# Designing a helical minibinder against a GIY-YIG domain protein

The target was a GIY-YIG domain-containing protein from a Dehalococcoidia bacterium, with the sequence: MAKLRDTWLYELKDSNRIVYLGISNDPDDRVIQHRNAGKRFTHANVKSVALTRESAERREKEEIQRYQRQHGGRSPKYNRAKTY

The starting design was a three-helix minibinder of 93 residues: DEIKKFLKRLKKLHKLMKKLQKKIEKKDADEDEKKEVEKIVKEFEKLVKEFLKQYEKDLKSKEGSKKLEDIVDKASIRVSQAKNVLQALEELQ

Structure prediction before any mutation:
Amino acid sequence: MAKLRDTWLYELKDSNRIVYLGISNDPDDRVIQHRNAGKRFTHANVKSVALTRESAERREKEEIQRYQRQHGGRSPKYNRAKTY
Amino acid sequence: DEIKKFLKRLKKLHKLMKKLQKKIEKKDADEDEKKEVEKIVKEFEKLVKEFLKQYEKDLKSKEGSKKLEDIVDKASIRVSQAKNVLQALEELQ
């Protein structure tokens, strides 16, 4: 059974700073949802080709861990457990 | 109008990107399709930069259209998706 590749890794950026890393099967709608929820960012970038959900989840963890190594263990602003 | 034409071309870009990625996965990529995607990506990068400049102006005015903001976000994602497929093709070769 072929696994469906319908999930993209993406980031939200405020100028040069990554403020969110996530995955979605519809990142353009998800970016709109982030703005509607009040998150502040200048733009978004897609960081992958379409991946299986499983591969995208692995990549998301890897990219958050990479960010943490570069920022004293801190996650991107909007990746903390809850953002109000 | 110009916005409808822009959105139609974004749909075309997305369809071509999906087709190209499937062909990369099958190792059957078509050079003409690659060139067409590259041309459209270049065109939209320029257009997105122009829209971002106008968007910044509209946001400062507080009369900026939410519709325009959504269109810029959608366009940026579509271009970014296509660029990732083009990068994957380059790495394969």
């Amino acid at each position: 059974m072929a696994k469906l590749r319908d999930t993209w890794l993406y980031e939200l950026k405020d100028s040069n700073r990554i403020v969110y890393l996530g995955i979605s099967n519809d990142p353009d709608d998800r970016v709109i949802q982030h703005r509607n929820a009040g998150k502040r960012f200048t733009h978004a970038n897609v960081k992958s080709v379409a991946l299986t959900r499983e591969s995208a989840e692995r990549r998301e963890k890897e990219e958050i861990q990479r960010y943490q190594r570069q920022h004293g263990g801190r996650s991107p602003k909007y990746n903390r457990a809850k953002t109000y | 109008d110009e916005i409808k034409k822009f959105l139609k071309r974004l749909k075309k870009l997305h369809k071509l990107m999906k087709k190209l990625q499937k062909k990369i996965e099958k190792k059957d990529a078509d050079e003409d399709e690659k060139k067409e995607v590259e041309k459209i990506v270049k065109e939209f990068e320029k257009l997105v930069k122009e829209f971002l400049k106008q968007y910044e102006k509209d946001l400062k005015s507080k009369e900026g259209s939410k519709k325009l903001e959504d269109i810029v976000d959608k366009a940026s994602i579509r271009v970014s998706q296509a660029k990732n497929v083009l990068q994957a093709l380059e790495e394969l070769q």

## The site

On the target, the site comprised a helical stretch (Pro27, Asp28, Val31, Ile32, Arg35, Asn36), strand residues (Trp8 and Thr42 to Val46) and the loop from Lys47 to Val49. Binder helix 3 lay across this surface, while helix 1 reached target Arg5, Val49 and Ala50.

Every structure and outcome here was computed, with effects on binding inferred from scoring modelled complexes. All mutations were in the binder. Each mutant was built on and compared with the baseline, the best design up to that point, and its mutations were carried forward only if it proved superior.

## Helix 1 and the polar face of helix 3

The pair p.Gln21Ser and p.Lys74Glu was predicted to weaken binding greatly. Gln21 had rested against target Val49 and Ala50, hydrogen bonding to the Ala50 backbone, and Lys74 had formed a salt bridge with target Asp28. Neither replacement kept a steady contact. The binder shifted, also parting from target Arg5 and Ile32. Repulsion between Glu74 and target Asp28 was a plausible cause, though the mutations were not tested separately.

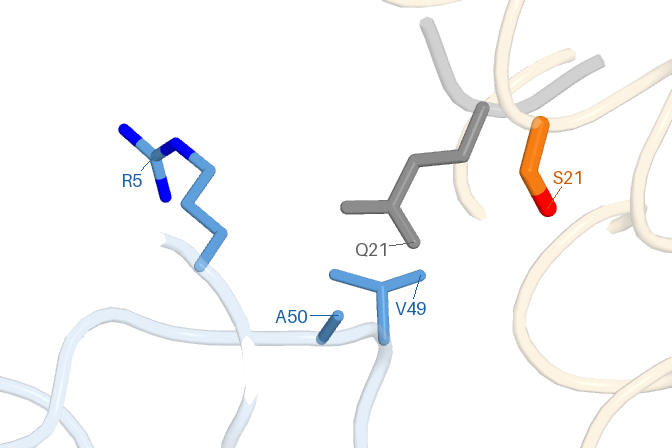
The p.Gln21Ser mutation near target Arg5, Val49 and Ala50, with the old side chain in gray, the new one in orange and target residues in blue. In every panel, a dashed line is a polar contact in that particular model; some don't hold up in repeat predictions, and the text doesn't count them.

On its own, p.Ser80Leu was predicted to be severely damaging. Ser80 had sat against target Val46 and hydrogen bonded to its backbone, whereas the mutant could not be placed reliably on the target. Leucine lacks a hydroxyl and is much bulkier, so it probably both removed the bond and crowded a close approach.

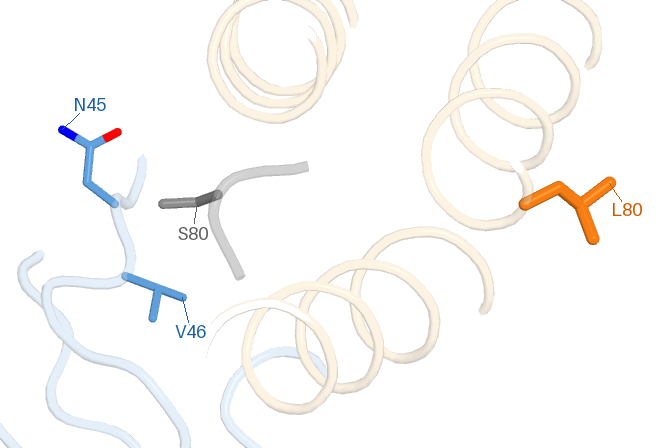
The p.Ser80Leu mutant laid onto the baseline pose, beside target Asn45 and Val46.

Predicted binding was far weaker with p.Tyr55Val, p.Glu69Lys and p.Asp73Lys, and no dependable binding mode emerged. Glu69 and Asp73 had both formed salt bridges with target Arg35, so two lysines would bring positive charge to a positive partner. Tyr55, in helix 2, had no steady target contact, but shrinking it might also have disturbed the binder's fold.

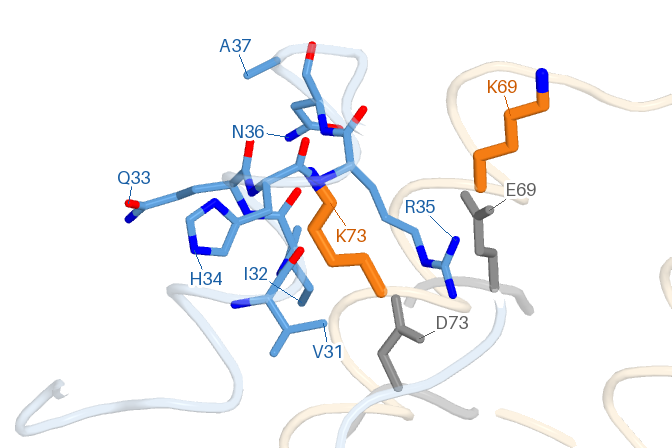
The p.Asp73Lys and p.Glu69Lys mutations laid onto the baseline pose, with target Val31 to Ala37.

Combining p.Lys66Glu with p.Arg78Leu was expected to reduce affinity sharply. Lys66 had hydrogen bonded to target Asn36, and Arg78 had paired with target Asp28. The mutant's position was too uncertain for its contacts to be read. Leucine could not have replaced the salt bridge, but either mutation may have contributed.

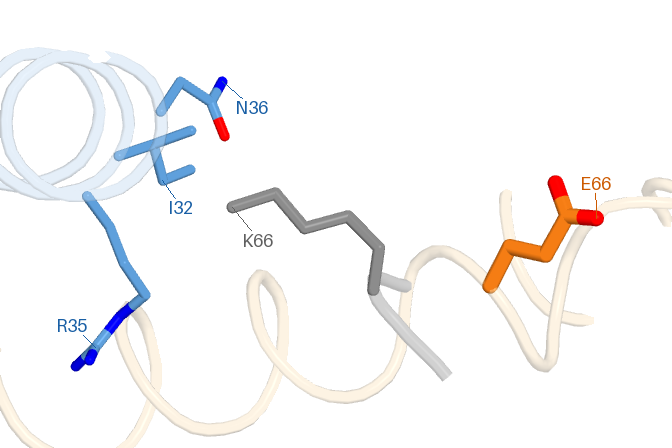
The p.Lys66Glu mutation with target Ile32, Arg35 and Asn36.

The mutant bearing p.Asp70Glu, p.Asp73Ser and p.Val85Ala was far inferior by the score. Glu70 only grazed target Ile32, against which Asp70 had packed. Ser73 exchanged a salt bridge to target Arg35 for a hydrogen bond and no longer packed against Val31. Position 85 stayed in marginal contact with target Val49. Binder Ile77 gained contact with target Ala44, but helix 1 lost several interactions. A neutral hydroxyl was probably a poor substitute for the carboxylate, although its effect was not isolated.

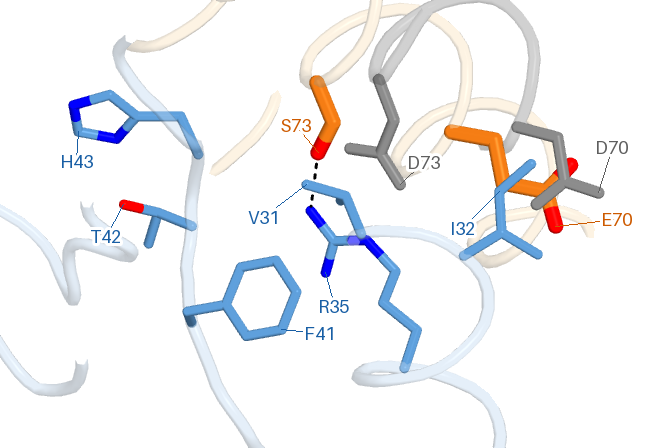
The p.Asp73Ser and p.Asp70Glu mutations with target Val31, Ile32, Arg35 and Phe41 to His43.

## The middle of helix 3 and its flanking contacts

Together, p.Ile77Val and p.Asn84Tyr were predicted to be highly damaging, and the complex could not be modelled with confidence. Ile77 had nestled among target Pro27, Asp28, Val31 and Val46. Asn84 had hydrogen bonded to the backbone of target Val46 and Ser48. A small amide suits exposed backbone because it can both donate and accept hydrogen bonds, an arrangement that a large phenol ring would be unlikely to reproduce.

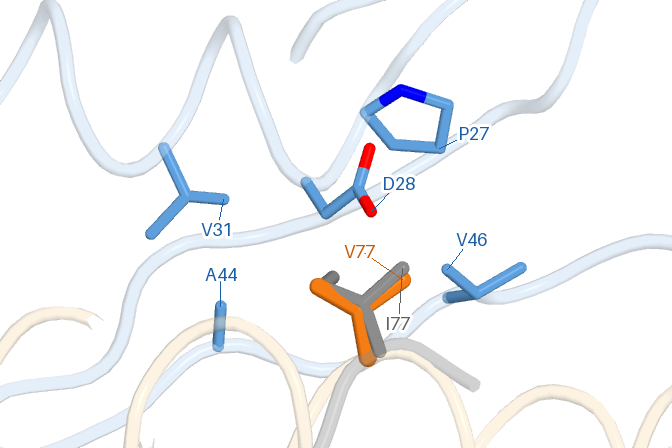
The p.Ile77Val mutation among target Pro27, Asp28, Val31, Ala44 and Val46.

With p.Asp73Arg and p.Ile77Val, predicted binding was much weaker. Arg73 still touched target Val31 and gained a hydrogen bond to the Phe41 backbone, but it put a positive charge beside target Arg35. Binder Lys66 also drew near that arginine, while Asp70 formed a salt bridge to it and Glu69 stopped packing against it. Val77 lost contact with target Val31. The new bonds apparently could not offset the charge reversal.

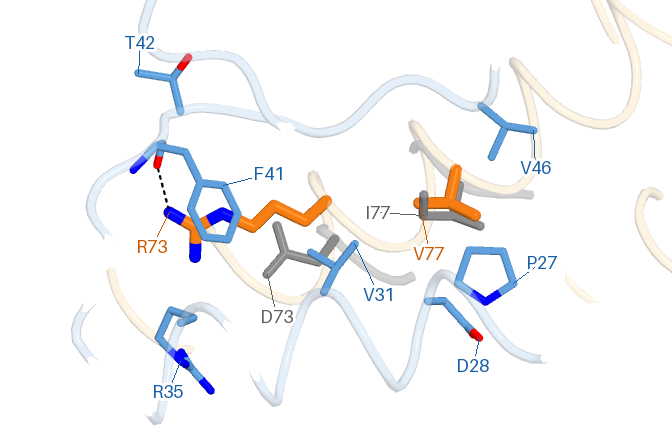
The p.Ile77Val and p.Asp73Arg mutations with target Pro27, Asp28, Val31, Arg35, Phe41 and Val46.

The substitutions p.Glu25Ser and p.Glu69Gln were predicted to be tolerated, leaving the score about level. Ser25 gave up the salt bridge and packing with target Arg5. Gln69 still lay against target Arg35, without a salt bridge, and binder Asn84 gained contact with target Lys47. Both ion pairs therefore appeared dispensable, perhaps in part because Asp73 remained to partner Arg35.

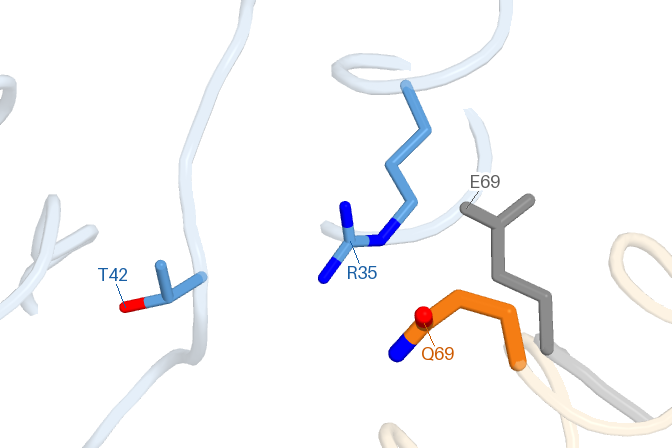
The p.Glu69Gln mutation with target Arg35 and Thr42.

A large loss of affinity was expected from p.Gln21Asn, p.Lys66Leu and p.Arg78Gln. The original residues had bonded to target Ala50, Asn36 and Asp28, respectively, and without them no convincing pose was found. Positions 66 and 78 had again lost their positive charges together, so their roles could not be distinguished from each other or from the shortening at position 21.

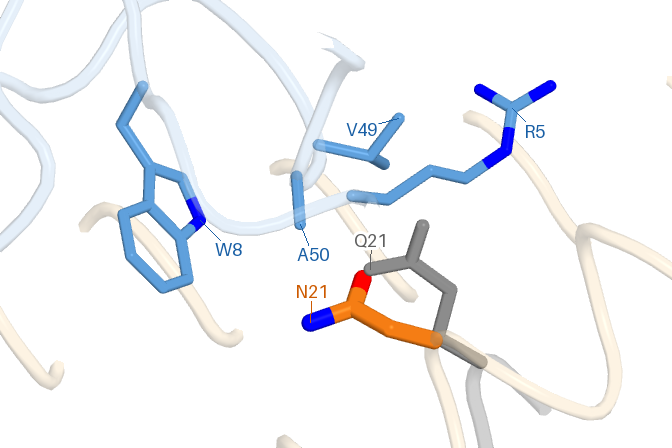
The p.Gln21Asn mutation near target Arg5, Trp8, Val49 and Ala50.

The combination of p.Glu69Gln, p.Ser76Tyr and p.Ser80Val was predicted to weaken binding markedly and gave no trustworthy pose. Gln69 had been accepted in an earlier mutant, which directed suspicion to the serines. Valine, like leucine, could not make the hydrogen bond from position 80 to target Val46. Ser76 had no steady contact, but a tyrosine there may have crowded the target strand.

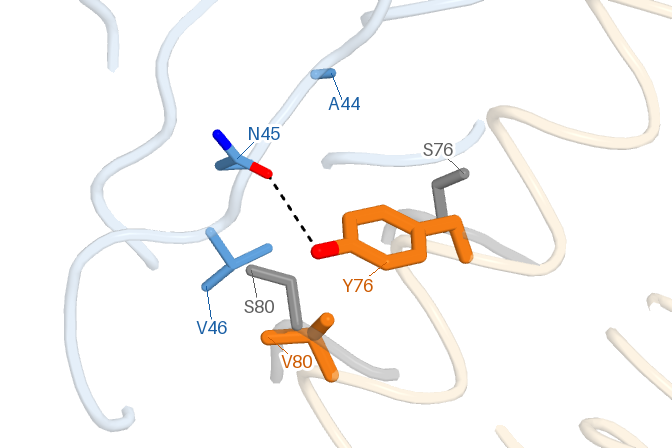
The p.Ser80Val and p.Ser76Tyr mutations beside target Ala44, Asn45 and Val46.

Tested alone, p.Ile77Val was expected to leave affinity essentially unchanged. Valine lost target Val31 but kept Pro27, Asp28 and Val46, and binder Asn84 picked up target Lys47. The largely nonpolar patch thus accepted either branched side chain. This result also implicated p.Asn84Tyr and p.Asp73Arg in the losses predicted when each had accompanied Val77.

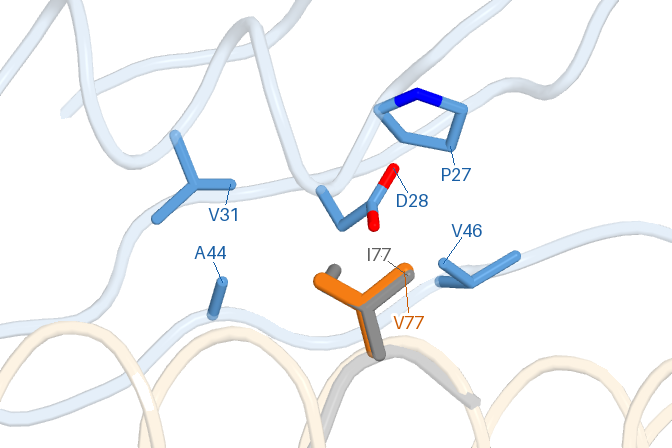
The single p.Ile77Val mutation with target Pro27, Asp28, Val31, Ala44 and Val46.

## The rim of the interface and the scaffold behind it

The mutation p.Ser76Asp was predicted to strengthen binding, and this mutant became the baseline. Where serine had made no steady contact, aspartate brushed target His43 and Ala44. Binder Asn84 also touched target Lys47, but that had happened in neutral mutants too. Such light contacts did not fully explain the gain. A short acidic side chain may simply have suited a surface close to target His43 and Arg35.

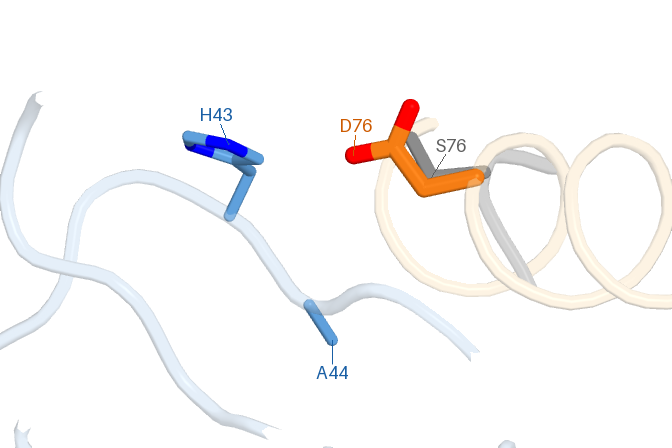
The p.Ser76Asp mutation beside target His43 and Ala44.

Predicted binding was about the same with p.Glu25Thr, p.Glu63Lys and p.Glu69Gln. Thr25 and Gln69 still touched target Arg5 and Arg35, respectively, but formed no salt bridges. Position 63 had no steady contact with either charge, and binder Gln21 slipped off target Val49. Again, the acids at positions 25 and 69 seemed optional.

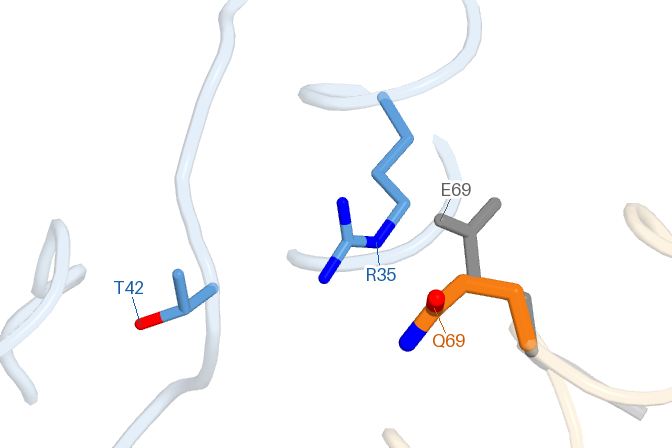
The p.Glu69Gln mutation in the Asp76 background, with target Arg35 and Thr42.

In helix 1, p.Lys4Glu and p.Lys11Asn were predicted to be neutral. Neither position engaged the target before or after mutation, which probably explained why removing two positive charges mattered so little.

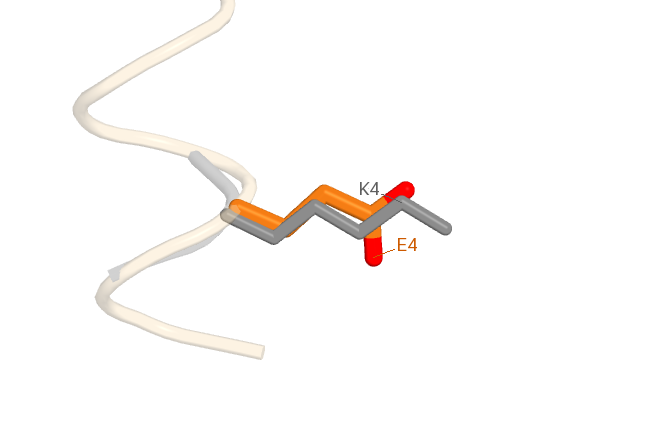
The p.Lys4Glu mutation, with no target residue near enough to be drawn.

The mutant carrying p.Leu16Ala, p.Tyr55Phe and p.Asp70Asn was superior by the score, and all three mutations entered the baseline. Positions 16 and 55 made no steady target contact, and Asn70 packed against target Ile32 as Asp70 had. A neutral amide might sit more comfortably against that hydrophobic residue, or the other mutations might have adjusted the helical bundle; the contacts did not settle the matter. Binder Gln21 lost its hold on target Val49 and Ala50, so those interactions were evidently not essential.

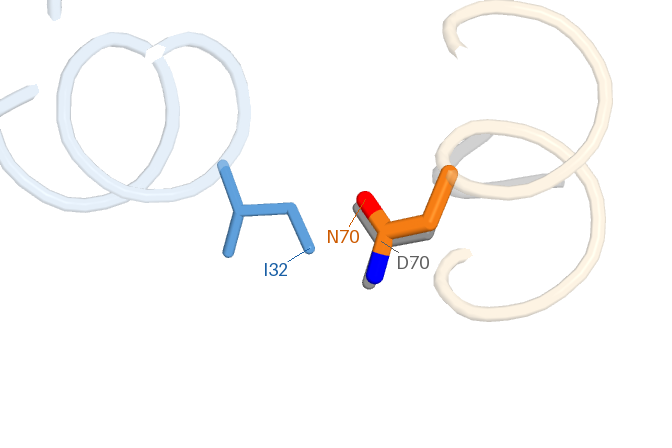
The p.Asp70Asn mutation against target Ile32.

## The flanks at target Trp8 and Asn36

The pair p.Asp28Thr and p.Gln81Lys was expected to enhance affinity and was kept in the baseline. Binder residue 28 lay in a loop and had no steady target contact in either form. Gln81 had by then been packing only against target Val46, whereas Lys81 reached Trp8 as well. Lysine can lay its methylene chain along an aromatic ring, and its charge can interact favorably with the ring's face. That made it the likelier contributor, although the loop mutation could not be excluded.

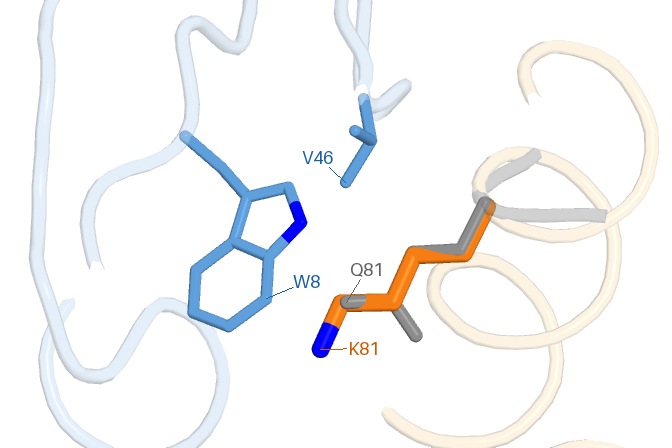
The p.Gln81Lys mutation with target Trp8 and Val46.

At the same position, p.Lys81Met was predicted to be very damaging. Methionine retained target Trp8 and Val46 and even added Pro27, so lost packing could not account for the result. The position seemed to favor a polar tip, present in both glutamine and lysine, over a wholly nonpolar side chain.

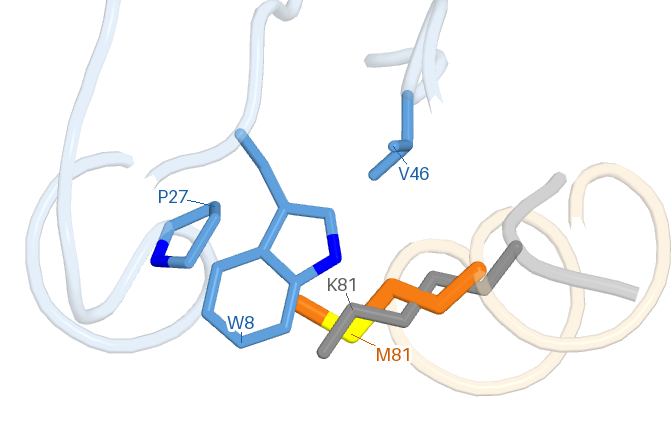
The p.Lys81Met mutation with target Trp8, Pro27 and Val46.

The set p.Glu25Ser, p.Ile40Val and p.Glu56Lys was predicted to be tolerated, with no appreciable gain. Glu25 had already ceased to engage the target in this baseline, and serine did not restore contact. Positions 40 and 56, in helix 2, likewise had no steady contact before or after.

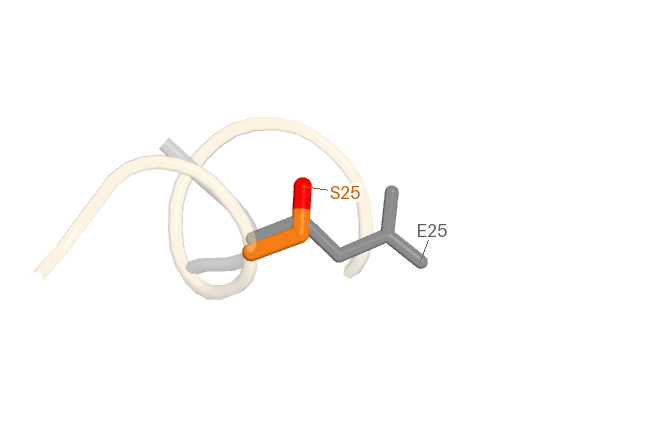
The p.Glu25Ser mutation, with no target residue within drawing range.

Predicted binding was weaker with p.Lys66Gln. Lys66 had only skimmed target Asn36 in this baseline, while Gln66 hydrogen bonded to it, and binder Arg9 gained a hydrogen bond to the backbone of target Thr42. These added bonds did not explain the decline. The positive charge may have mattered, since every mutant that removed it scored lower.

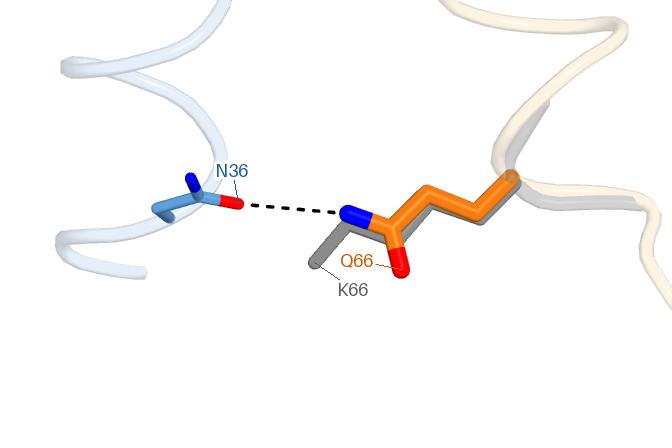
The p.Lys66Gln mutation beside target Asn36.

## The resulting complex

The best design overall carried p.Leu16Ala, p.Asp28Thr, p.Tyr55Phe, p.Asp70Asn, p.Ser76Asp and p.Gln81Lys. Its predicted binding was far stronger than that of the starting design, and its confidently modelled interface rested on helix 3.

Its sequence was: DEIKKFLKRLKKLHKAMKKLQKKIEKKTADEDEKKEVEKIVKEFEKLVKEFLKQFEKDLKSKEGSKKLENIVDKADIRVSKAKNVLQALEELQ

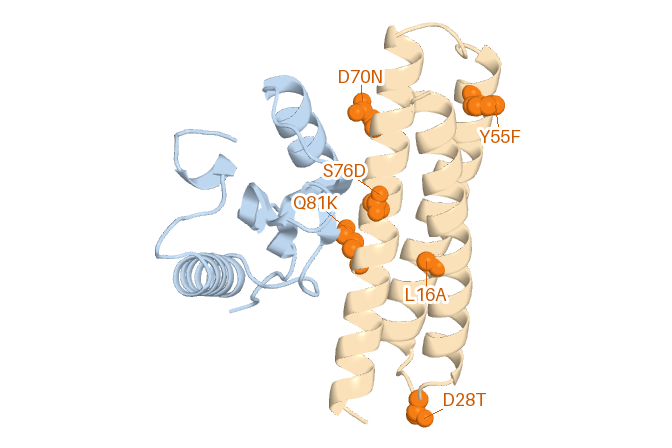
The whole final complex, with the target in pale blue, the binder in pale orange and side chains that differ from the start as orange spheres.

## What this target wants from a binder

The predictions favored a helix with small polar side chains facing the target's exposed backbone: Ser80 bonded to target Val46, and Asn84 to Val46 and Ser48. They also favored complementary charges, with an acid at binder position 73 for target Arg35, and Lys74 and Arg78 beside target Asp28, although these basic residues were changed only in combinations.

Between these anchors, isoleucine or valine served at position 77, near target Pro27. Lysine was preferred at position 81, against target Trp8 and Val46, and at position 66, near target Asn36. Aspartate improved on serine at position 76, and asparagine at position 70 belonged to an improved combination. Position 69 accepted glutamate or glutamine, and the helix 1 contacts were dispensable.

The models argued against bulky or nonpolar replacements at positions 80 and 84, methionine at position 81, positive charge at position 73 and, less certainly, an acid facing target Asp28. An extra contact or hydrogen bond was not in itself a sign of stronger predicted binding.